# Tuning a minibinder against ribonuclease VapC

The target is the bacterial ribonuclease VapC.

Target sequence: MKITADTNVLVRALVQDDPDQASAASALLERAELVAIPLPVLCELVWVLRRMYRFSTCDCIGAIEALLASESVRTDRPAVRAGMQLMAAGGDFADGVIAYGGRQLGGQQLVTFDRDAARLLAAAGEPVLLL

Starting binder sequence: SKEVERKIYSLKEETQSKIDKVIASSTDKKARIDLKLIKVGVAVLVHIALEDDKKEVYRKRAKELKKQINSFDSKKLKRLFDLLLKEINKRVNQ

In silico complex, binder last:
Amino acid sequence: MKITADTNVLVRALVQDDPDQASAASALLERAELVAIPLPVLCELVWVLRRMYRFSTCDCIGAIEALLASESVRTDRPAVRAGMQLMAAGGDFADGVIAYGGRQLGGQQLVTFDRDAARLLAAAGEPVLLL
Amino acid sequence: SKEVERKIYSLKEETQSKIDKVIASSTDKKARIDLKLIKVGVAVLVHIALEDDKKEVYRKRAKELKKQINSFDSKKLKRLFDLLLKEINKRVNQ
Repeated sequence: MKITADTNVLVRALVQDDPDQASAASALLERAELVAIPLPVLCELVWVLRRMYRFSTCDCIGAIEALLASESVRTDRPAVRAGMQLMAAGGDFADGVIAYGGRQLGGQQLVTFDRDAARLLAAAGEPVLLL
Repeated sequence: SKEVERKIYSLKEETQSKIDKVIASSTDKKARIDLKLIKVGVAVLVHIALEDDKKEVYRKRAKELKKQINSFDSKKLKRLFDLLLKEINKRVNQ
């Protein structure tokens, strides 16, 4: 069985605050041969964990690492690591994913109005232009 | 109340740090995955404990996590988690 997990399935499996849904989500993720987790799902997951569950940066990184520890989980792992690296530096997970993804599509520098994102990305060695 | 919450967060961090050390010393792939999930579970447990209307969810989750933690051979991890539960129970059981 090869599935794509949406954000809520991952939240139920990780948070387990609804016992029936948590049991269903965990059983499915454990039995699946392949669990695809698209990058938009992970960006939304981080947002939900921070906003709804008051997860710290370290807790969010830990949650992503727990998901990626399973060999059956398939995602763009280099993009995810770029997001986690920026998040660990005090930035936004999505900004790291965007900068990496833009380079894979042939972008040579990220252009942004976001002063904090530009500073953190530049410190990480990403080519960035603040407008 | 703020002092209890500060101690809860301190014990959460100590427990998670000890889990990381147990992961680093483990060569068992299954154990490492289980410990990573337990570490997430500790964060969830603290969140649930600070929500006033989730006492039964807390009690069930705490029991499950304690069982999982006790299956590992680490006296310090067991002690840290027990101290965390003791402090949380001050807030939950008022």

All structures and binding outcomes described here come from computation and have not been measured.

## 1. H47M

H47M, in the binder's second helix, makes the modelled interaction weaker. His47 rests against the target's Tyr53 and hydrogen-bonds to its backbone. Methionine keeps the packing but cannot supply that bond, which probably explains the loss. The starting sequence remains the working design.

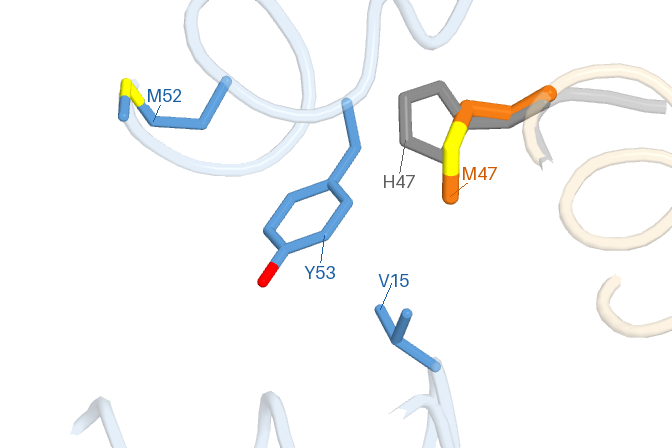
H47M beside target Val15, Met52 and Tyr53, with the old side chain in gray, the new one in orange and target residues in blue. Throughout, dashed lines are the polar contacts of just the one model drawn; the discussion ignores those that don't recur across predictions.

## 2. K29N

The calculation disfavors K29N. Lys29, early in helix 2, forms a salt bridge with the target's Glu71. Asparagine is shorter and uncharged, and it finds no lasting partner on the target. The charge pair appears to matter, and lysine stays.

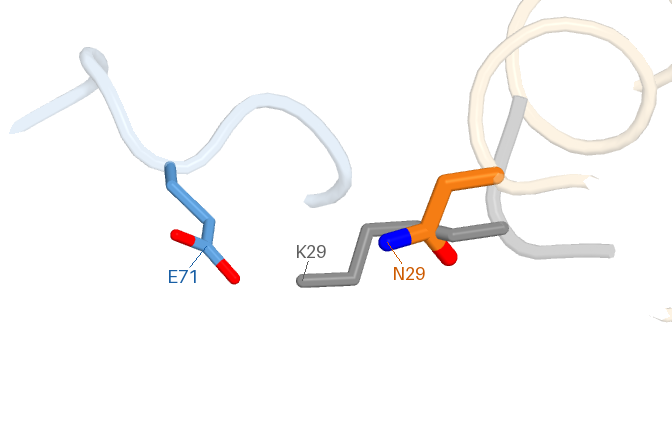
K29N and the target's Glu71.

## 3. I88M

With I88M, the modelled interaction gets stronger. This position lies in helix 4, where neither isoleucine nor methionine makes steady contact with the target, so the contacts do not explain the gain. Met88 joins the working design.

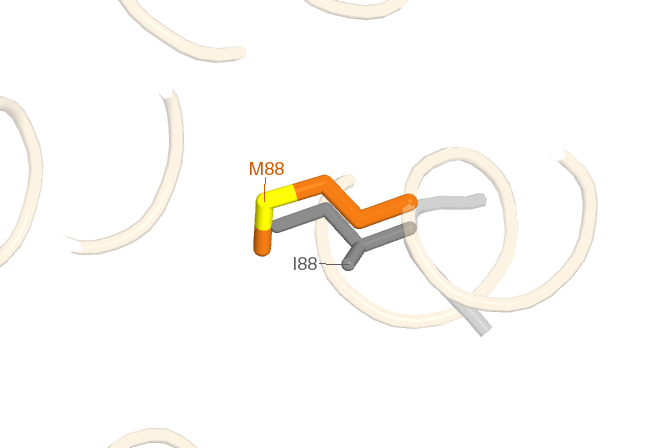
I88M, with no target residue near enough to be drawn.

## 4. L37F

L37F is favored by the calculation and is carried forward. Leu37, on helix 2, lies against the target's Ala66. Phenylalanine keeps that contact and also reaches target Leu14 and Leu67. Its broad ring seems to cover this hydrophobic patch more fully than leucine can.

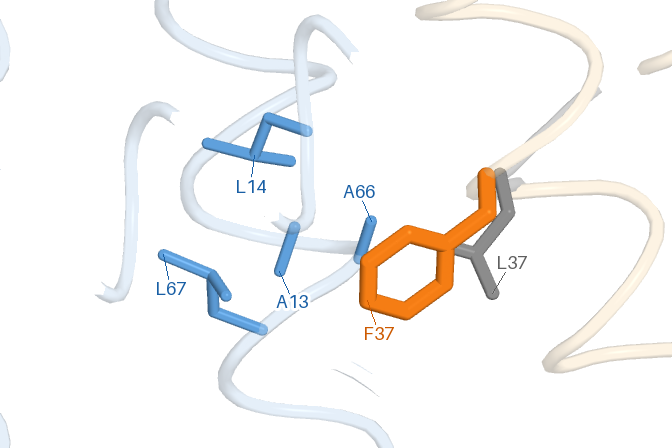
L37F among target Ala13, Leu14, Ala66 and Leu67.

## 5. V40E

V40E makes the modelled interaction much weaker. Val40, in the middle of helix 2, nestles against target Leu14, Phe55 and Ala63. With glutamate there, the calculation finds no reliable binding arrangement, so no new contacts can be described. The likely problem is the cost of burying a charge among nonpolar side chains.

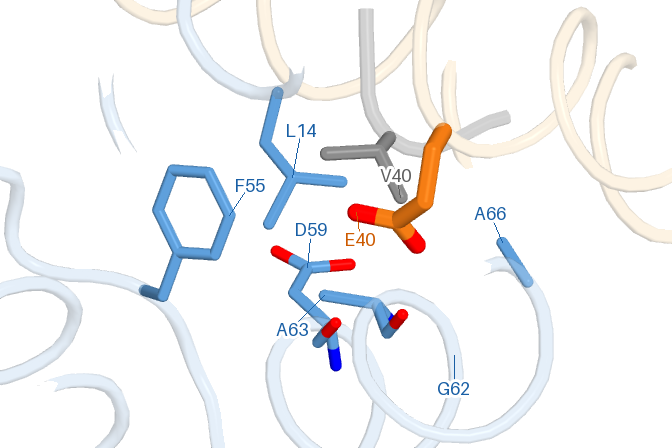
V40E with target residues including Leu14, Phe55 and Ala63.

## 6. Q16N

In helix 1, Q16N weakens the modelled interaction. The binder's Gln16 hydrogen-bonds to the target's Asp59, whereas asparagine only grazes it. Both side chains end in an amide, but asparagine is one carbon shorter, which suggests that reach matters here.

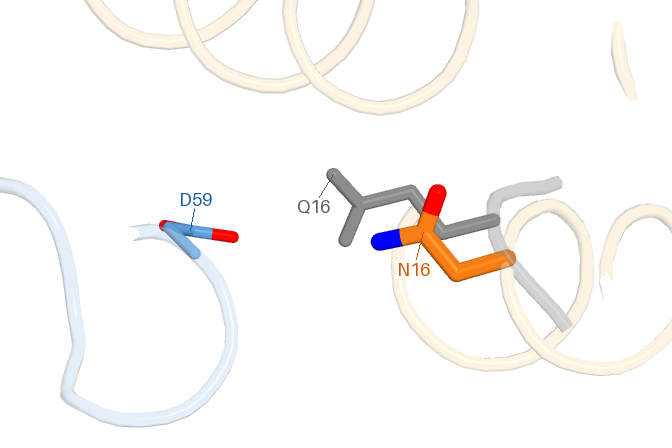
Q16N next to the target's Asp59.

## 7. E51R

E51R leaves the modelled interaction about the same. This binder loop position has no persistent target contact as either glutamate or arginine, which may be why it tolerates a charge reversal. The working design keeps Glu51.

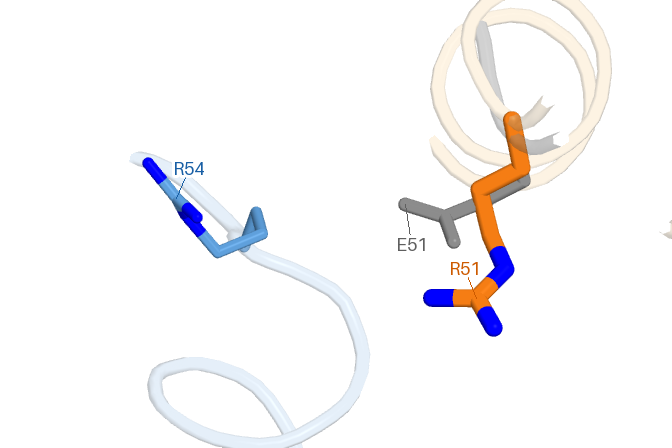
E51R and the target's Arg54.

## 8. V40I

V40I is disfavored by the calculation. Isoleucine retains valine's contacts with target Leu14, Phe55 and Ala63 and adds one with Gly62. An added contact need not mean a better fit: valine may already fill the space, leaving the extra carbon to crowd the target helix. Together with V40E, this points to a site suited to a small nonpolar residue.

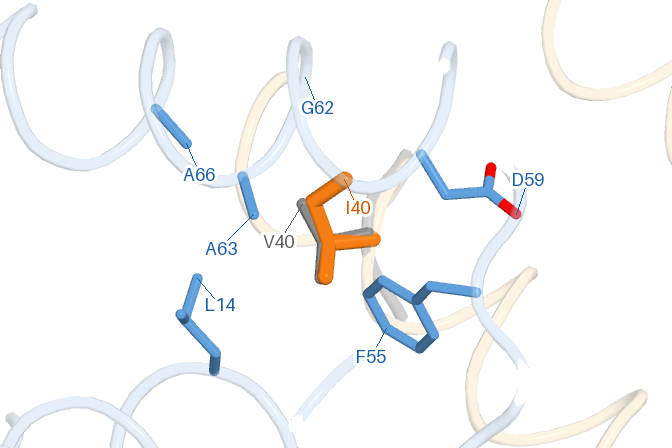
V40I facing target residues including Leu14, Phe55, Gly62 and Ala63.

## 9. F37I

The modelled interaction gets much weaker with F37I. Where Phe37 spans target Leu14, Ala66 and Leu67, isoleucine only brushes Ala66. The binder's neighboring Lys36 also loses its contact with target Ala69. Being hydrophobic is apparently not enough here, as this shorter, branched side chain fails to reach across the patch.

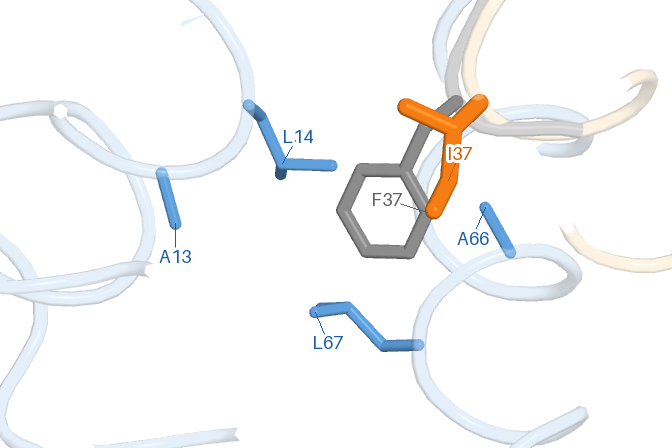
F37I with target Ala13, Leu14, Ala66 and Leu67.

## 10. F37S

F37S is strongly disfavored by the calculation. Small, polar serine gives up the ring's packing for a faint touch on target Ala66, and binder Lys36 again parts from target Ala69. A polar and a nonpolar replacement fare alike, which suggests that phenylalanine's size and shape are what count. Phe37 stays.

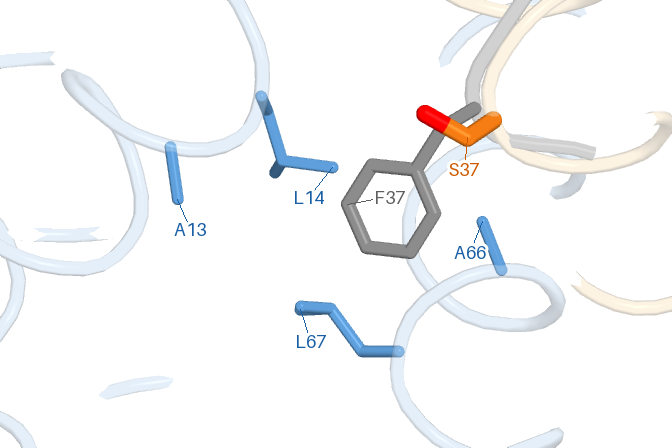
F37S with target Ala13, Leu14, Ala66 and Leu67.

## 11. I33R

I33R, on helix 2, makes little difference to the modelled interaction. Arginine keeps isoleucine's contact with target Ala69 and adds a salt bridge to target Glu30. Meanwhile, binder Lys36 loses target Ala69, and binder Phe37 loses target Leu67. The gain and the losses may cancel, and the mutation is not kept.

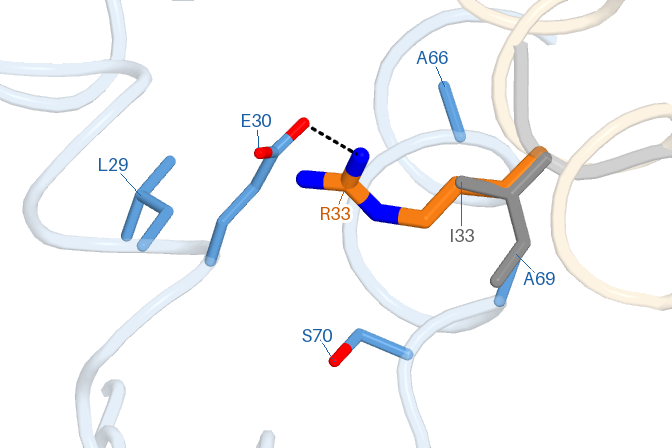
I33R near target residues including Glu30, Ala69 and Ser70.

## 12. K36W

With K36W, the modelled interaction becomes far weaker. Lys36, on helix 2, lies along target Ala66 and Ala69. Tryptophan touches both and adds Glu65, while binder Phe37 loses target Leu67. That same loss is tolerated in I33R, so it is unlikely to be the whole cause. A rigid, bulky ring may fit poorly here, and removing a positive charge near the acidic Glu65 could add to the cost.

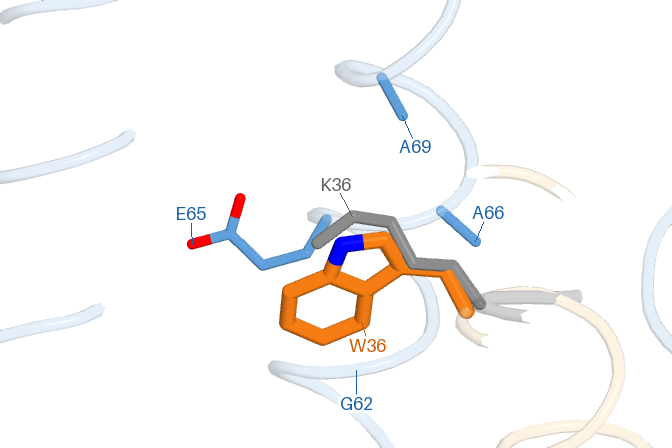
K36W alongside target Gly62, Glu65, Ala66 and Ala69.

## 13. I33W

The calculation disfavors I33W. Tryptophan keeps the contact with target Ala69 and extends to Ser70, but binder Phe37 no longer reaches target Leu67. Arginine at this position disturbs Phe37 too, yet it is flexible and brings a salt bridge. Tryptophan may offer too little in return for its bulk.

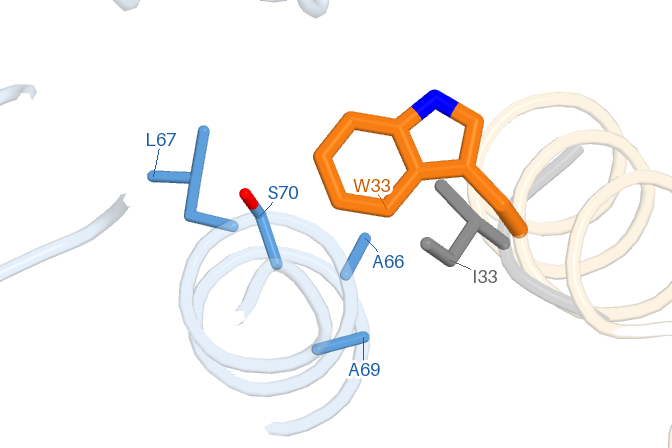
I33W beside target Ala66, Leu67, Ala69 and Ser70.

## 14. V44A+I48F

V44A+I48F, two mutations late in helix 2, makes the modelled interaction stronger. Ala44 keeps valine's contacts with target Val15 and Phe55. Ile48 has no stable target contact, whereas Phe48 settles against target Val15 and Asp17. Elsewhere, binder Val57 gains packing with target Asp17, and binder Lys29 with target Glu71.

Positions 44 and 48 are about one helical turn apart, so the smaller residue may make room for the larger one. Neither mutation is tested alone, so the credit belongs to the pair. Both enter the working design.

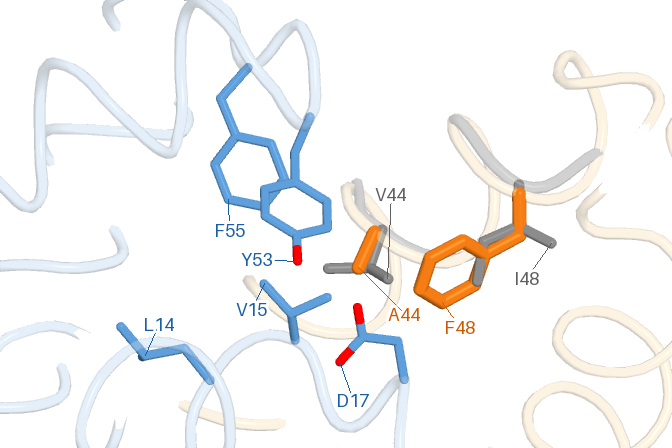
V44A+I48F with target Leu14, Val15, Asp17, Tyr53 and Phe55.

## 15. K39R+E51V

The modelled interaction is essentially unchanged by K39R+E51V. Lys39, on helix 2, has no consistent target partner, and arginine only skims target Cys58 and Asp59. Loop position 51 now lightly touches target Arg54, whether it is glutamate or valine. Binder Lys29 loses its packing against target Glu71. Both mutated positions appear peripheral, and neither change is kept.

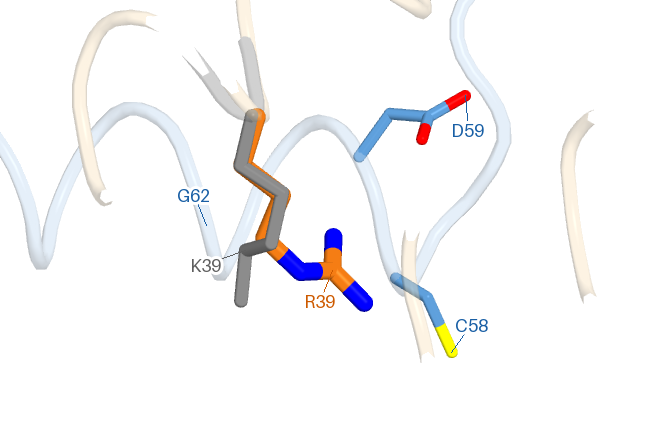
K39R near target Cys58, Asp59 and Gly62.

## 16. A44L

A44L weakens the modelled interaction. Leucine keeps alanine's contacts with target Val15 and Phe55 and adds Tyr53, but nearby contacts shift. Binder His47 trades its hydrogen bond to the backbone of target Tyr53 for one to Arg54, which binder Leu50 now also touches. Binder Val40 loses target Leu14. The larger side chain seems to act as a wedge that displaces useful contacts, and Ala44 stays.

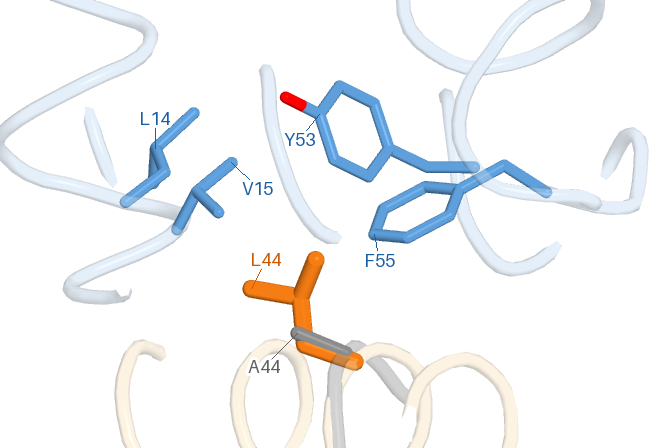
A44L among target Leu14, Val15, Tyr53 and Phe55.

## 17. G41R

The calculation is roughly indifferent to G41R. Gly41, on helix 2, makes only glancing contact with target Leu14. Arginine hydrogen-bonds to the backbone of target Ala13 and Leu14, and it both bonds to and leans on the target's Gln16. These contacts bring no clear predicted benefit, perhaps because pinning down a long, charged side chain and stripping away its water costs as much as the bonds return. Gly41 is retained.

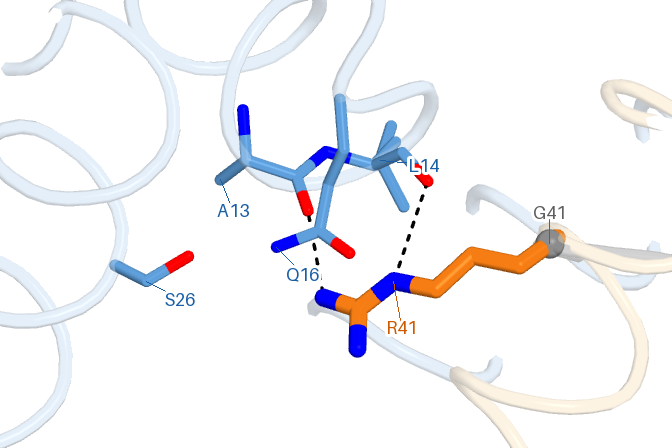
G41R with target Ala13, Leu14, Gln16 and Ser26.

## The final design

The best of the series is design 14, which carries L37F+V44A+I48F+I88M. Its modelled interaction is much stronger than that of the starting binder, and its interface is predicted with confidence.

Final binder sequence: SKEVERKIYSLKEETQSKIDKVIASSTDKKARIDLKFIKVGVAALVHFALEDDKKEVYRKRAKELKKQINSFDSKKLKRLFDLLLKEMNKRVNQ

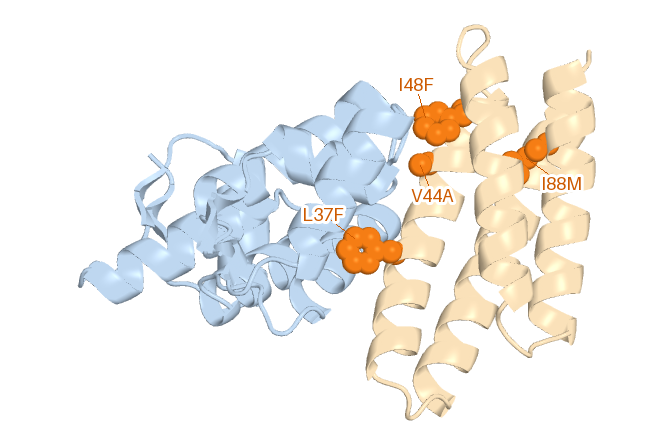
The whole final complex, with the target in pale blue, the binder in pale orange and the side chains that differ from the start as orange spheres.

## What this target wants from a binder

The predictions favor a closely fitted nonpolar face on binder helix 2. Position 37 does best with phenylalanine, which spans target Leu14, Ala66 and Leu67. Position 40 prefers compact valine against target Leu14, Phe55 and Ala63, with binder Ala43 nearby on target Phe55 and Asp59. A small Ala44 paired with an aromatic Phe48 is favored around target Val15. Away from the interface, Met88 is favored for reasons the contacts do not reveal.

Around this core, the calculation favors polar side chains with suitable reach and chemistry: binder Gln16 for target Asp59, binder Lys29 for target Glu71, and binder His47 for the backbone of target Met52 and Tyr53. Binder Lys36 is much preferred to tryptophan along target Ala66 and Ala69. The final model also pairs binder Lys12, Val57 and Arg61 with target Asp59, Asp17 and Gln16 respectively, although no mutation tests those positions.

The predictions argue most strongly against glutamate at binder position 40, isoleucine or serine at 37, and tryptophan at 36. They also disfavor tryptophan at 33, isoleucine at 40, leucine at 44, and giving up the polar links at 16, 29 and 47. Extra contacts alone do not ensure a stronger modelled interaction, especially when they come at the expense of existing ones.